Sequence variants of a minibinder against an Arcobacteraceae iron-molybdenum cofactor biosynthesis protein

The target was the dinitrogenase iron-molybdenum cofactor biosynthesis protein from Arcobacteraceae, or possibly one domain of it.

Target sequence: MIAIPLNKSSSTTISDLYGNAPYFALLNPTTGSFTVEENIGCGNGLDTAKFVKDLGVTSTIFFHMGEGVFNYLNENEIKVFSATKMYLSIEDIYRSLLENSCKIVTKHNCESLLDPGTASCACECEDRS

Starting minibinder sequence: QPPKVYFVFPFLKVANPSEEERRRFKSVYTNFVEVQAKAESPEEQKQNTIAYLESIAKVVSKNKVRKKFLKIIEKLKNASPSEVESILAEIPQ

Modelled complex:
């Protein structure tokens, strides 16, 4: 199972938020099906990370993530993938999982991946997390 | 509120769709997720899932893939809402 942050229960694309994402999709990479869960930790990065851990997922994906959130997930053996760009659909994420092309975040590469900056952002995404 | 079961394109590897087919599938999929988010009962969720798979079957170019979708659709029509997830898990990737 992979947890995918969503802005709305009906969203088809990944949220650019993680700790402030109100919903998560739980995608089964074996079947390509998913359910949507309300984020009970919404508004706090660590509470969100605990919520994601309690879902029993083996992996998650983000566009922006705080270092503390990454460290918590990594320490709990949850694989953390970077979307690397905005507005990926759940289908695009699923295809990337099937092709083994998801970008894994490690302690060695996390600084550039956790906050990808404003390089390709169409909106003013500075200081967003 | 009970968990809602959504469905992505299940034959991405097997179908090998063209870019035009992928665009059509994304449109069908996007509409399904929007409709499923508004469903108020497990029976409505099942009917929306059936309609989604029927829409996929119409846009699939390969007859072998279409026949597999039609078999799953028939199983779903004869199933209770509680059986939907297990039947969808039978779809090959």
């Amino acid at each position: 199972m992979i947890a995918i942050p969503l802005n709305k229960s009906s969203s088809t694309t990944i949220s650019d938020l993680y700790g402030n994402a109100p919903y998560f999709a739980l995608l089964n990479p074996t079947t390509g099906s998913f359910t949507v869960e309300e984020n009970i930790g919404c508004g706090n990065g660590l509470d969100t990370a605990k919520f994601v851990k309690d879902l029993g997922v083996t992996s998650t994906i983000f566009f922006h993530m705080g270092e503390g959130v990454f460290n918590y997930l990594n320490e709990n053996e949850i694989k953390v993938f970077s979307a690397t760009k905005m507005y990926l659909s759940i289908e695009d994420i699923y295809r990337s999982l099937l092709e083994n092309s998801c970008k894994i975040v490690t302690k060695h590469n996390c600084e550039s991946l956790l906050d990808p900056g404003t390089a390709s952002c169409a909106c003013e995404c500075e200081d967003r997390s | 509120q009970p968990p809602k079961v959504y469905f992505v394109f299940p034959f991405l590897k097997v179908a090998n769709p063209s870019e035009e087919e992928r665009r059509r599938f994304k449109s069908v999929y996007t509409n399904f997720v929007e409709v499923q988010a508004k469903a108020e009962s497990p029976e409505e969720q099942k009917q929306n899932t059936i309609a989604y798979l029927e829409s996929i079957a119409k846009v699939v170019s390969k007859n072998k893939v279409r026949k597999k979708f039609l078999k799953i659709i028939e199983k779903l029509k004869n199933a209770s809402p509680s059986e939907v997830e297990s039947i969808l898990a039978e779809i090959p990737q």

All structures and binding outcomes here came from a structure prediction model, and none was measured.

The first mutant, Y6->S, was predicted to bind worse than the starting design. Y6, on the binder's first strand, made a backbone hydrogen bond with target F34 and laid its ring against target F34 and V36. The serine mutant could not be placed reliably on the target. Serine can make the same backbone bond, so the loss of the ring's nonpolar surface was the likely cause.

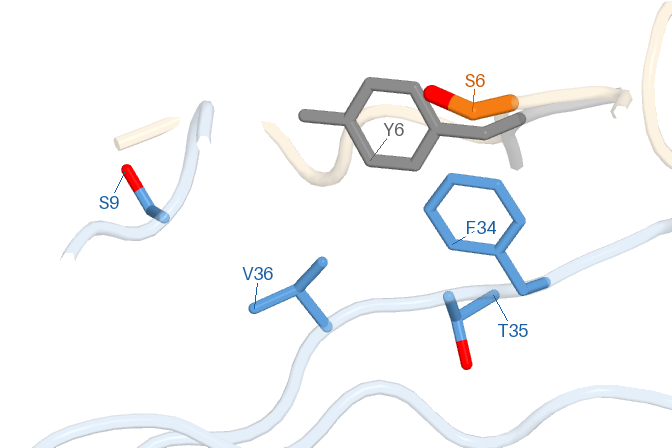
Y6->S is shown near target S9, F34, T35 and V36, with the old side chain in gray, the new one in orange and target residues in blue. Only one of the repeated predictions is pictured each time, with dashes for its possible hydrogen bonds; the text follows the consensus of the predictions, so the two can differ.

V5->W, also made from the starting design, was expected to hurt. Binder V5 sat in the loop just before the first strand and only grazed target S33, F34 and T35. With tryptophan there, the model found no convincing arrangement of the two chains. Perhaps the indole was too bulky to fit beside the paired strands.

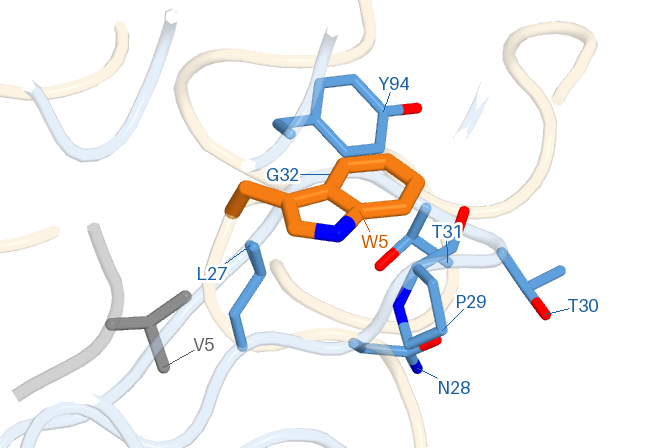
The V5->W mutant is laid onto the earlier design's pose, near target L27 through G32 and Y94.

With Y6->R, predicted affinity decreased relative to the start. The binding mode became uncertain, leaving no new contacts to compare with the tyrosine's. Arginine is long, but its flexible chain and charged tip were probably a poor substitute for a ring over the hydrophobic target residues F34 and V36.

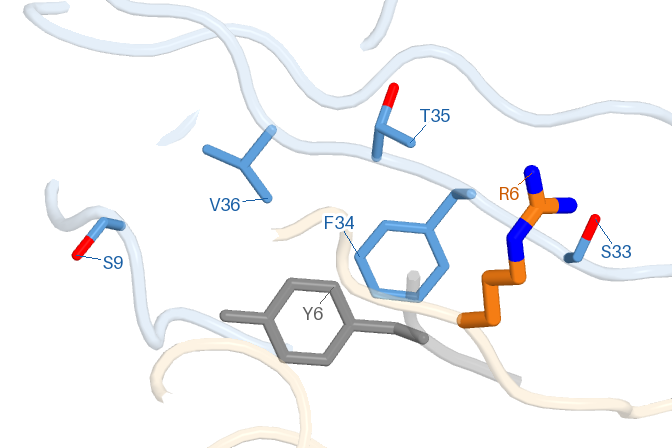
Y6->R is shown with target S9 and S33 through V36.

Y6->I was predicted to destabilize the complex, so the starting design remained the current lead. Again there was no dependable placement. Isoleucine is hydrophobic and well suited to strands, so those properties were apparently not enough. Together with serine and arginine, it suggested that target F34 and V36 preferred a broad, flat ring.

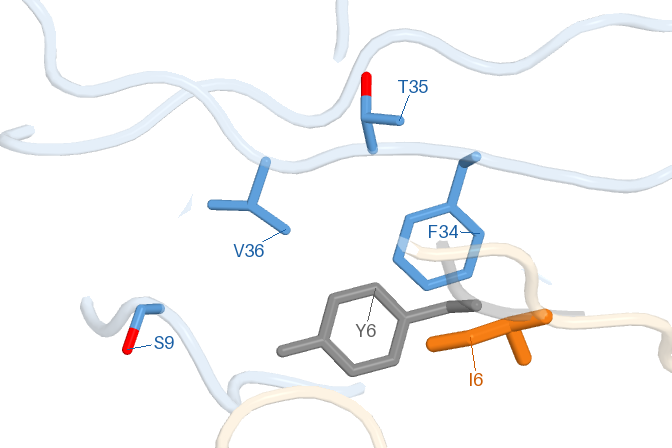
Y6->I is shown beside target S9, F34, T35 and V36.

The next mutant, L12->Y, was predicted to bind far better than the start. In its binder loop, L12 had leaned only on target R95. Tyrosine lay against target Y94, R95 and L98 and made a hydrogen bond to target E91. The gain plausibly came from a longer side chain that covered more of this helix and offered a polar tip to its charged residues. This mutant became the current lead.

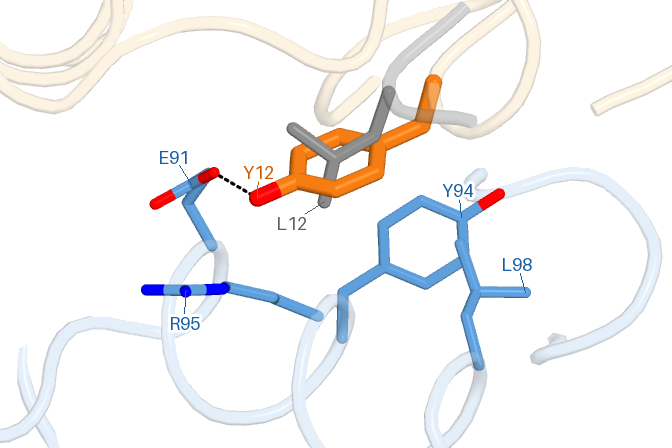
L12->Y is shown with target E91, Y94, R95 and L98.

The modelled interface improved when Y29->F was added. On the binder's first helix, Y29 had rested against target T12 and F34. Phenylalanine kept those contacts and also reached target I90, which suggested that the ring settled into this largely nonpolar spot more easily without its hydroxyl. Elsewhere, binder Y12 gained a hydrogen bond to target R95, while binder Q93 stopped packing against target Y94. The current lead now carried L12->Y + Y29->F.

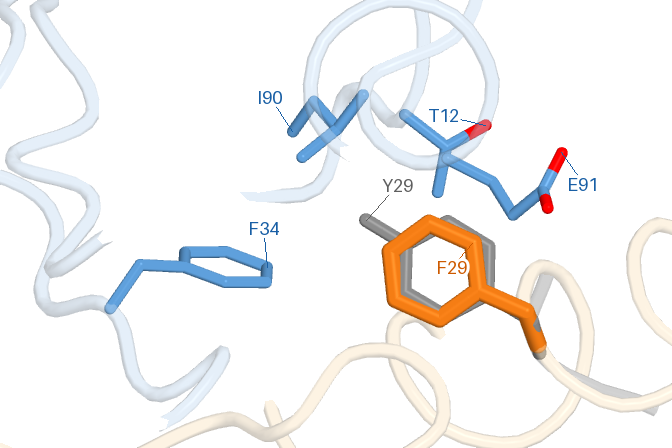
Y29->F is shown among target T12, F34, I90 and E91.

A89->Q left predicted affinity about the same and was not kept. A89, on the binder's fourth helix, only brushed target T31, whereas glutamine made fuller contact with it. Extra contact with this small, polar loop residue seemed to be worth little.

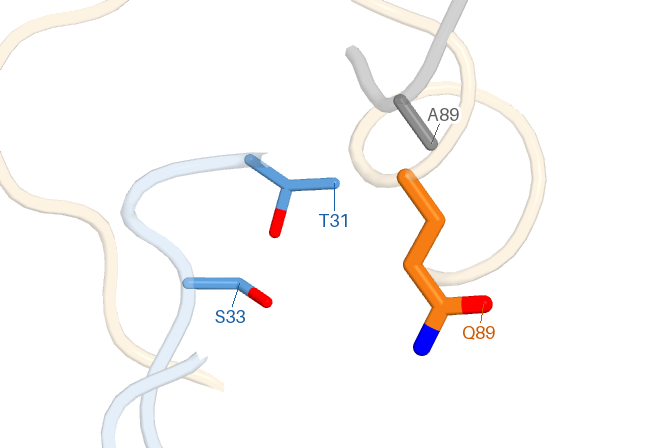
A89->Q is shown near target T31 and S33.

V8->K was predicted to bind far worse than the current lead. V8, on the binder's first strand, made a backbone hydrogen bond with target G32 and nestled against target G32, E91 and Y94. Lysine kept the backbone bond and touched target G32, F34, I90 and E91, but no longer Y94, and binder R22 lost its packing against target R95. The likely cost was burying a charge among hydrophobic side chains, which nearby target E91 apparently could not offset. Valine stayed.

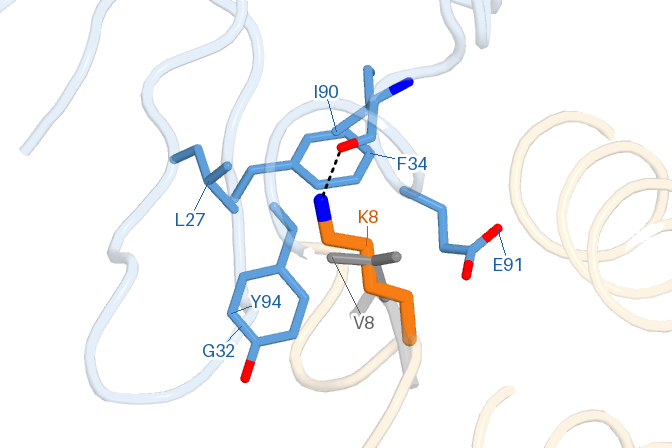
V8->K is shown with target L27, G32, F34, I90, E91 and Y94.

K4->P was expected neither to help nor to hurt. Both lysine and proline at this binder loop position made only glancing contact with target F34 and T35. The neighbouring binder P3 lost its contact with target T35 at no evident cost, so that contact was probably dispensable. The mutation was not carried forward.

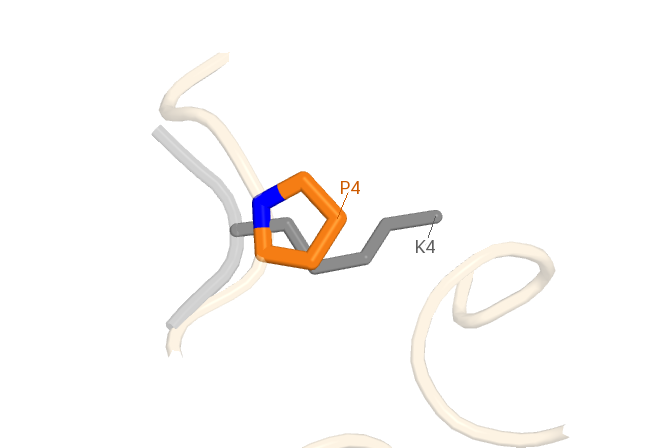
K4->P is shown with no target residue close enough to be drawn.

Predicted affinity decreased sharply with F29->P. The mutation removed the binder ring that had met target T12, F34 and I90, and the model could no longer dock the chains with any certainty. Proline also lacks the backbone amide hydrogen that a helix relies on, so lost packing and a distorted helix may both have contributed.

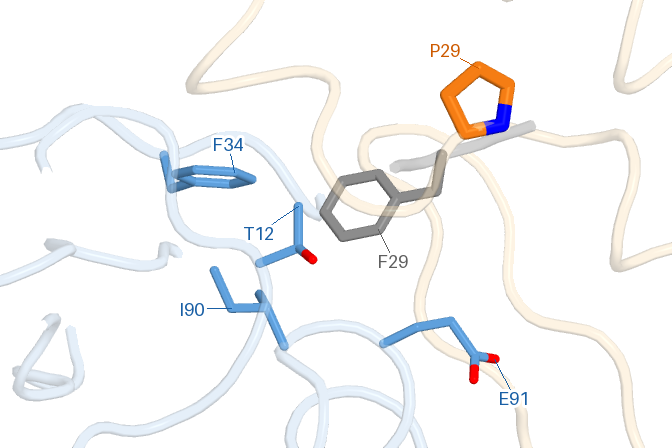
The F29->P mutant is laid onto the earlier design's pose, with target T12, F34, I90 and E91.

R22->S was predicted to bind about as well as the current lead, which stayed in place. R22, on the binder's first helix, lay against target R95, bringing like charges together. Serine made no lasting contact with the target. Meanwhile, binder P10 gained contact with target Y94 and L98, binder E85 gained a hydrogen bond to target S33, and binder Y12 lost contact with target L98. These gains and losses, along with the relief of repulsion, may have roughly cancelled.

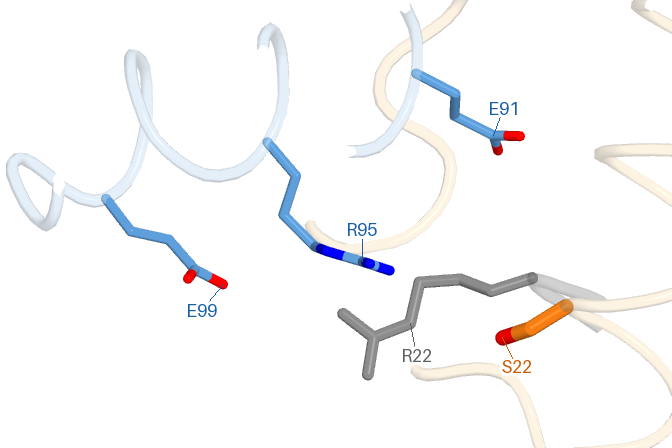
R22->S is shown near target E91, R95 and E99.

The modelled interface was no better or worse with A89->S, and alanine was retained. Serine, like alanine, hardly reached target T31, and binder Y12 lost its hydrogen bond to target R95 without a clear penalty. As with glutamine, binder position 89 looked like a tolerant spot at the rim.

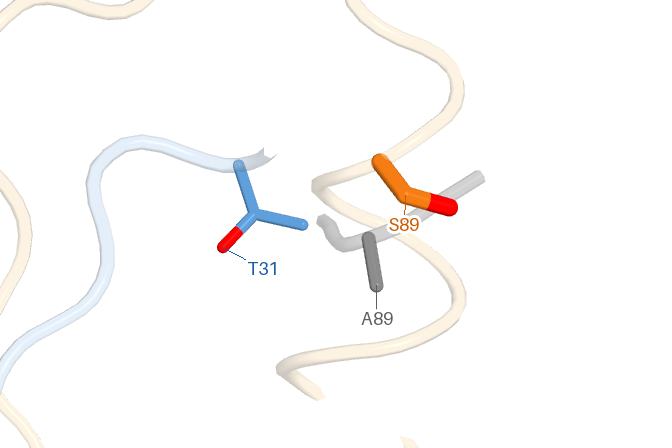
A89->S is shown beside target T31.

V5->I was predicted to stabilize the complex. Like valine, isoleucine only skimmed target S33, F34 and T35. Binder P3 lost its contact with target T35, and binder Y12 its hydrogen bond to target R95, so the contacts did not explain the gain. One possibility is that a slightly larger beta-branched residue supported the adjoining strand where tryptophan had been too big. The current lead became V5->I + L12->Y + Y29->F.

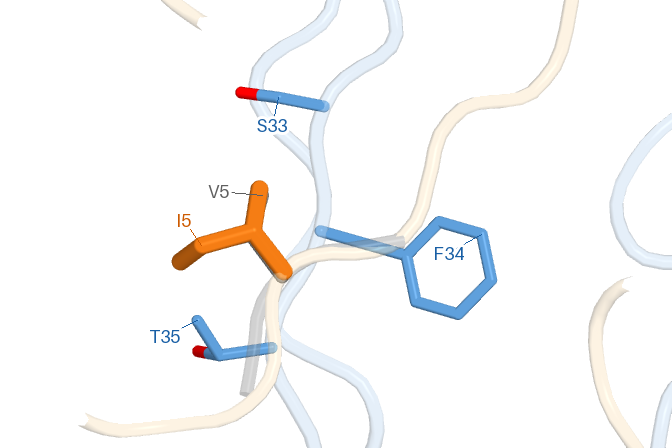
V5->I is shown with target S33, F34 and T35.

Q93->D, at the binder's last residue, was expected to hurt and was dropped. In the current lead, glutamine made a hydrogen bond to target Y94. Aspartate held no persistent contact with the target, although binder P3 regained its contact with target T35. The shorter, charged side chain probably could not reproduce the reach or bonding of the amide.

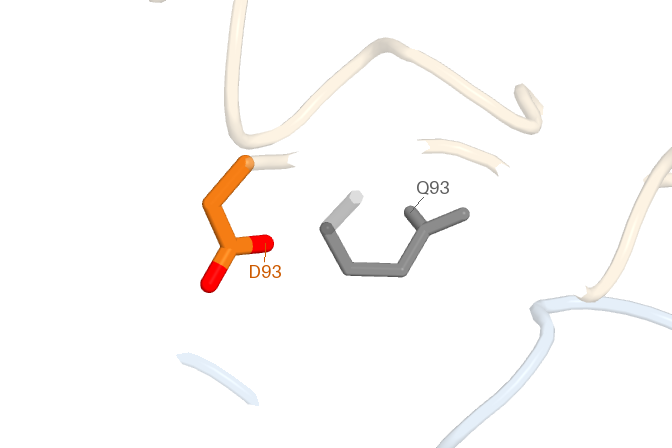
Q93->D is shown with the old binder laid onto the new pose and no target residue close enough to be drawn.

With F29->I, the modelled interface deteriorated greatly. Phenylalanine had spanned target T12, F34 and I90, whereas isoleucine met only target E91. A new salt bridge between binder R22 and target E91 did not make up the difference. Hydrophobicity alone seemed insufficient here, presumably because a short, branched side chain could not fill the space as a ring did. Phenylalanine stayed.

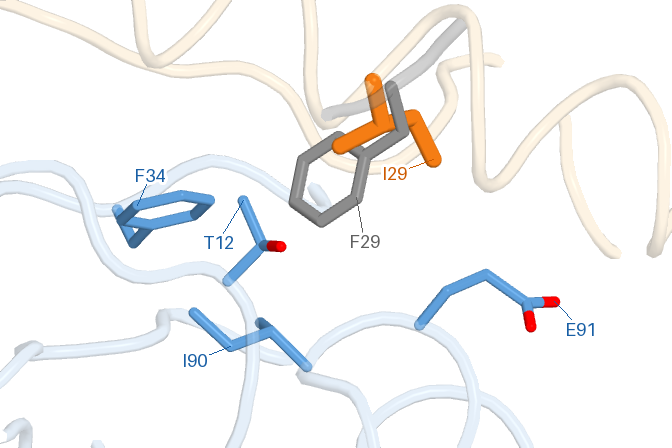
F29->I is shown among target T12, F34, I90 and E91.

Predicted affinity increased with Y12->R, and the mutation was kept. In the current lead, binder Y12 had been left resting only against target L98. Arginine ran along target R95, L98 and E99 and formed a salt bridge with E99. Its long aliphatic stem likely supplied the packing while its charge paired with the glutamate, outweighing any repulsion from target R95.

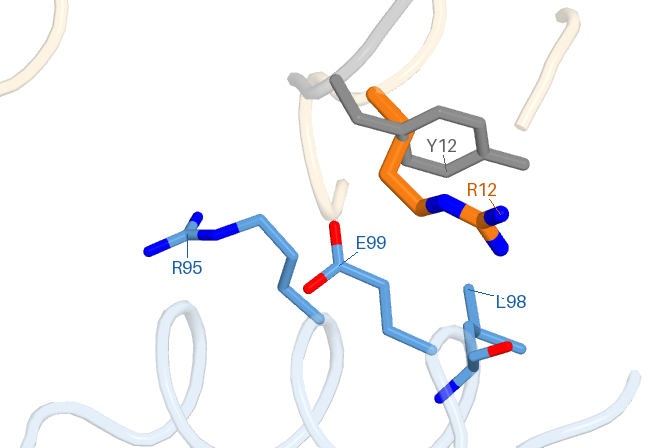
Y12->R is shown with target R95, L98 and E99.

That last mutant was the best design overall. It differed from the start by V5->I + L12->R + Y29->F and was predicted to bind far better, with a confidently modelled interface.

Final sequence: QPPKIYFVFPFRKVANPSEEERRRFKSVFTNFVEVQAKAESPEEQKQNTIAYLESIAKVVSKNKVRKKFLKIIEKLKNASPSEVESILAEIPQ

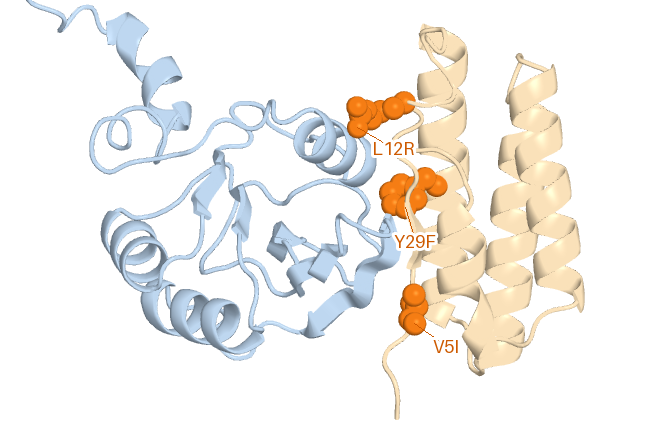
The whole final complex is shown with the target in pale blue, the binder in pale orange and the side chains that differ from the start as orange spheres.

Against this target, the predictions favored a binder strand that paired its backbone with target G32 and F34, with tyrosine at binder position 6 over target F34 and V36 and a compact, nonpolar valine at position 8. Beside that strand, they favored phenylalanine at binder position 29, reaching target T12, F34 and I90. At binder position 12, facing the target helix, they preferred a long side chain with a polar end, best of all an arginine able to reach target E99. Isoleucine was preferred at binder position 5 and glutamine over aspartate at 93, while positions 4, 22 and 89 were indifferent to the mutations tried.

The predictions argued against replacing the aromatic rings at binder positions 6 and 29, even with hydrophobic isoleucine. They also disfavored lysine at position 8, proline in the helix at 29 and the bulk of tryptophan at 5.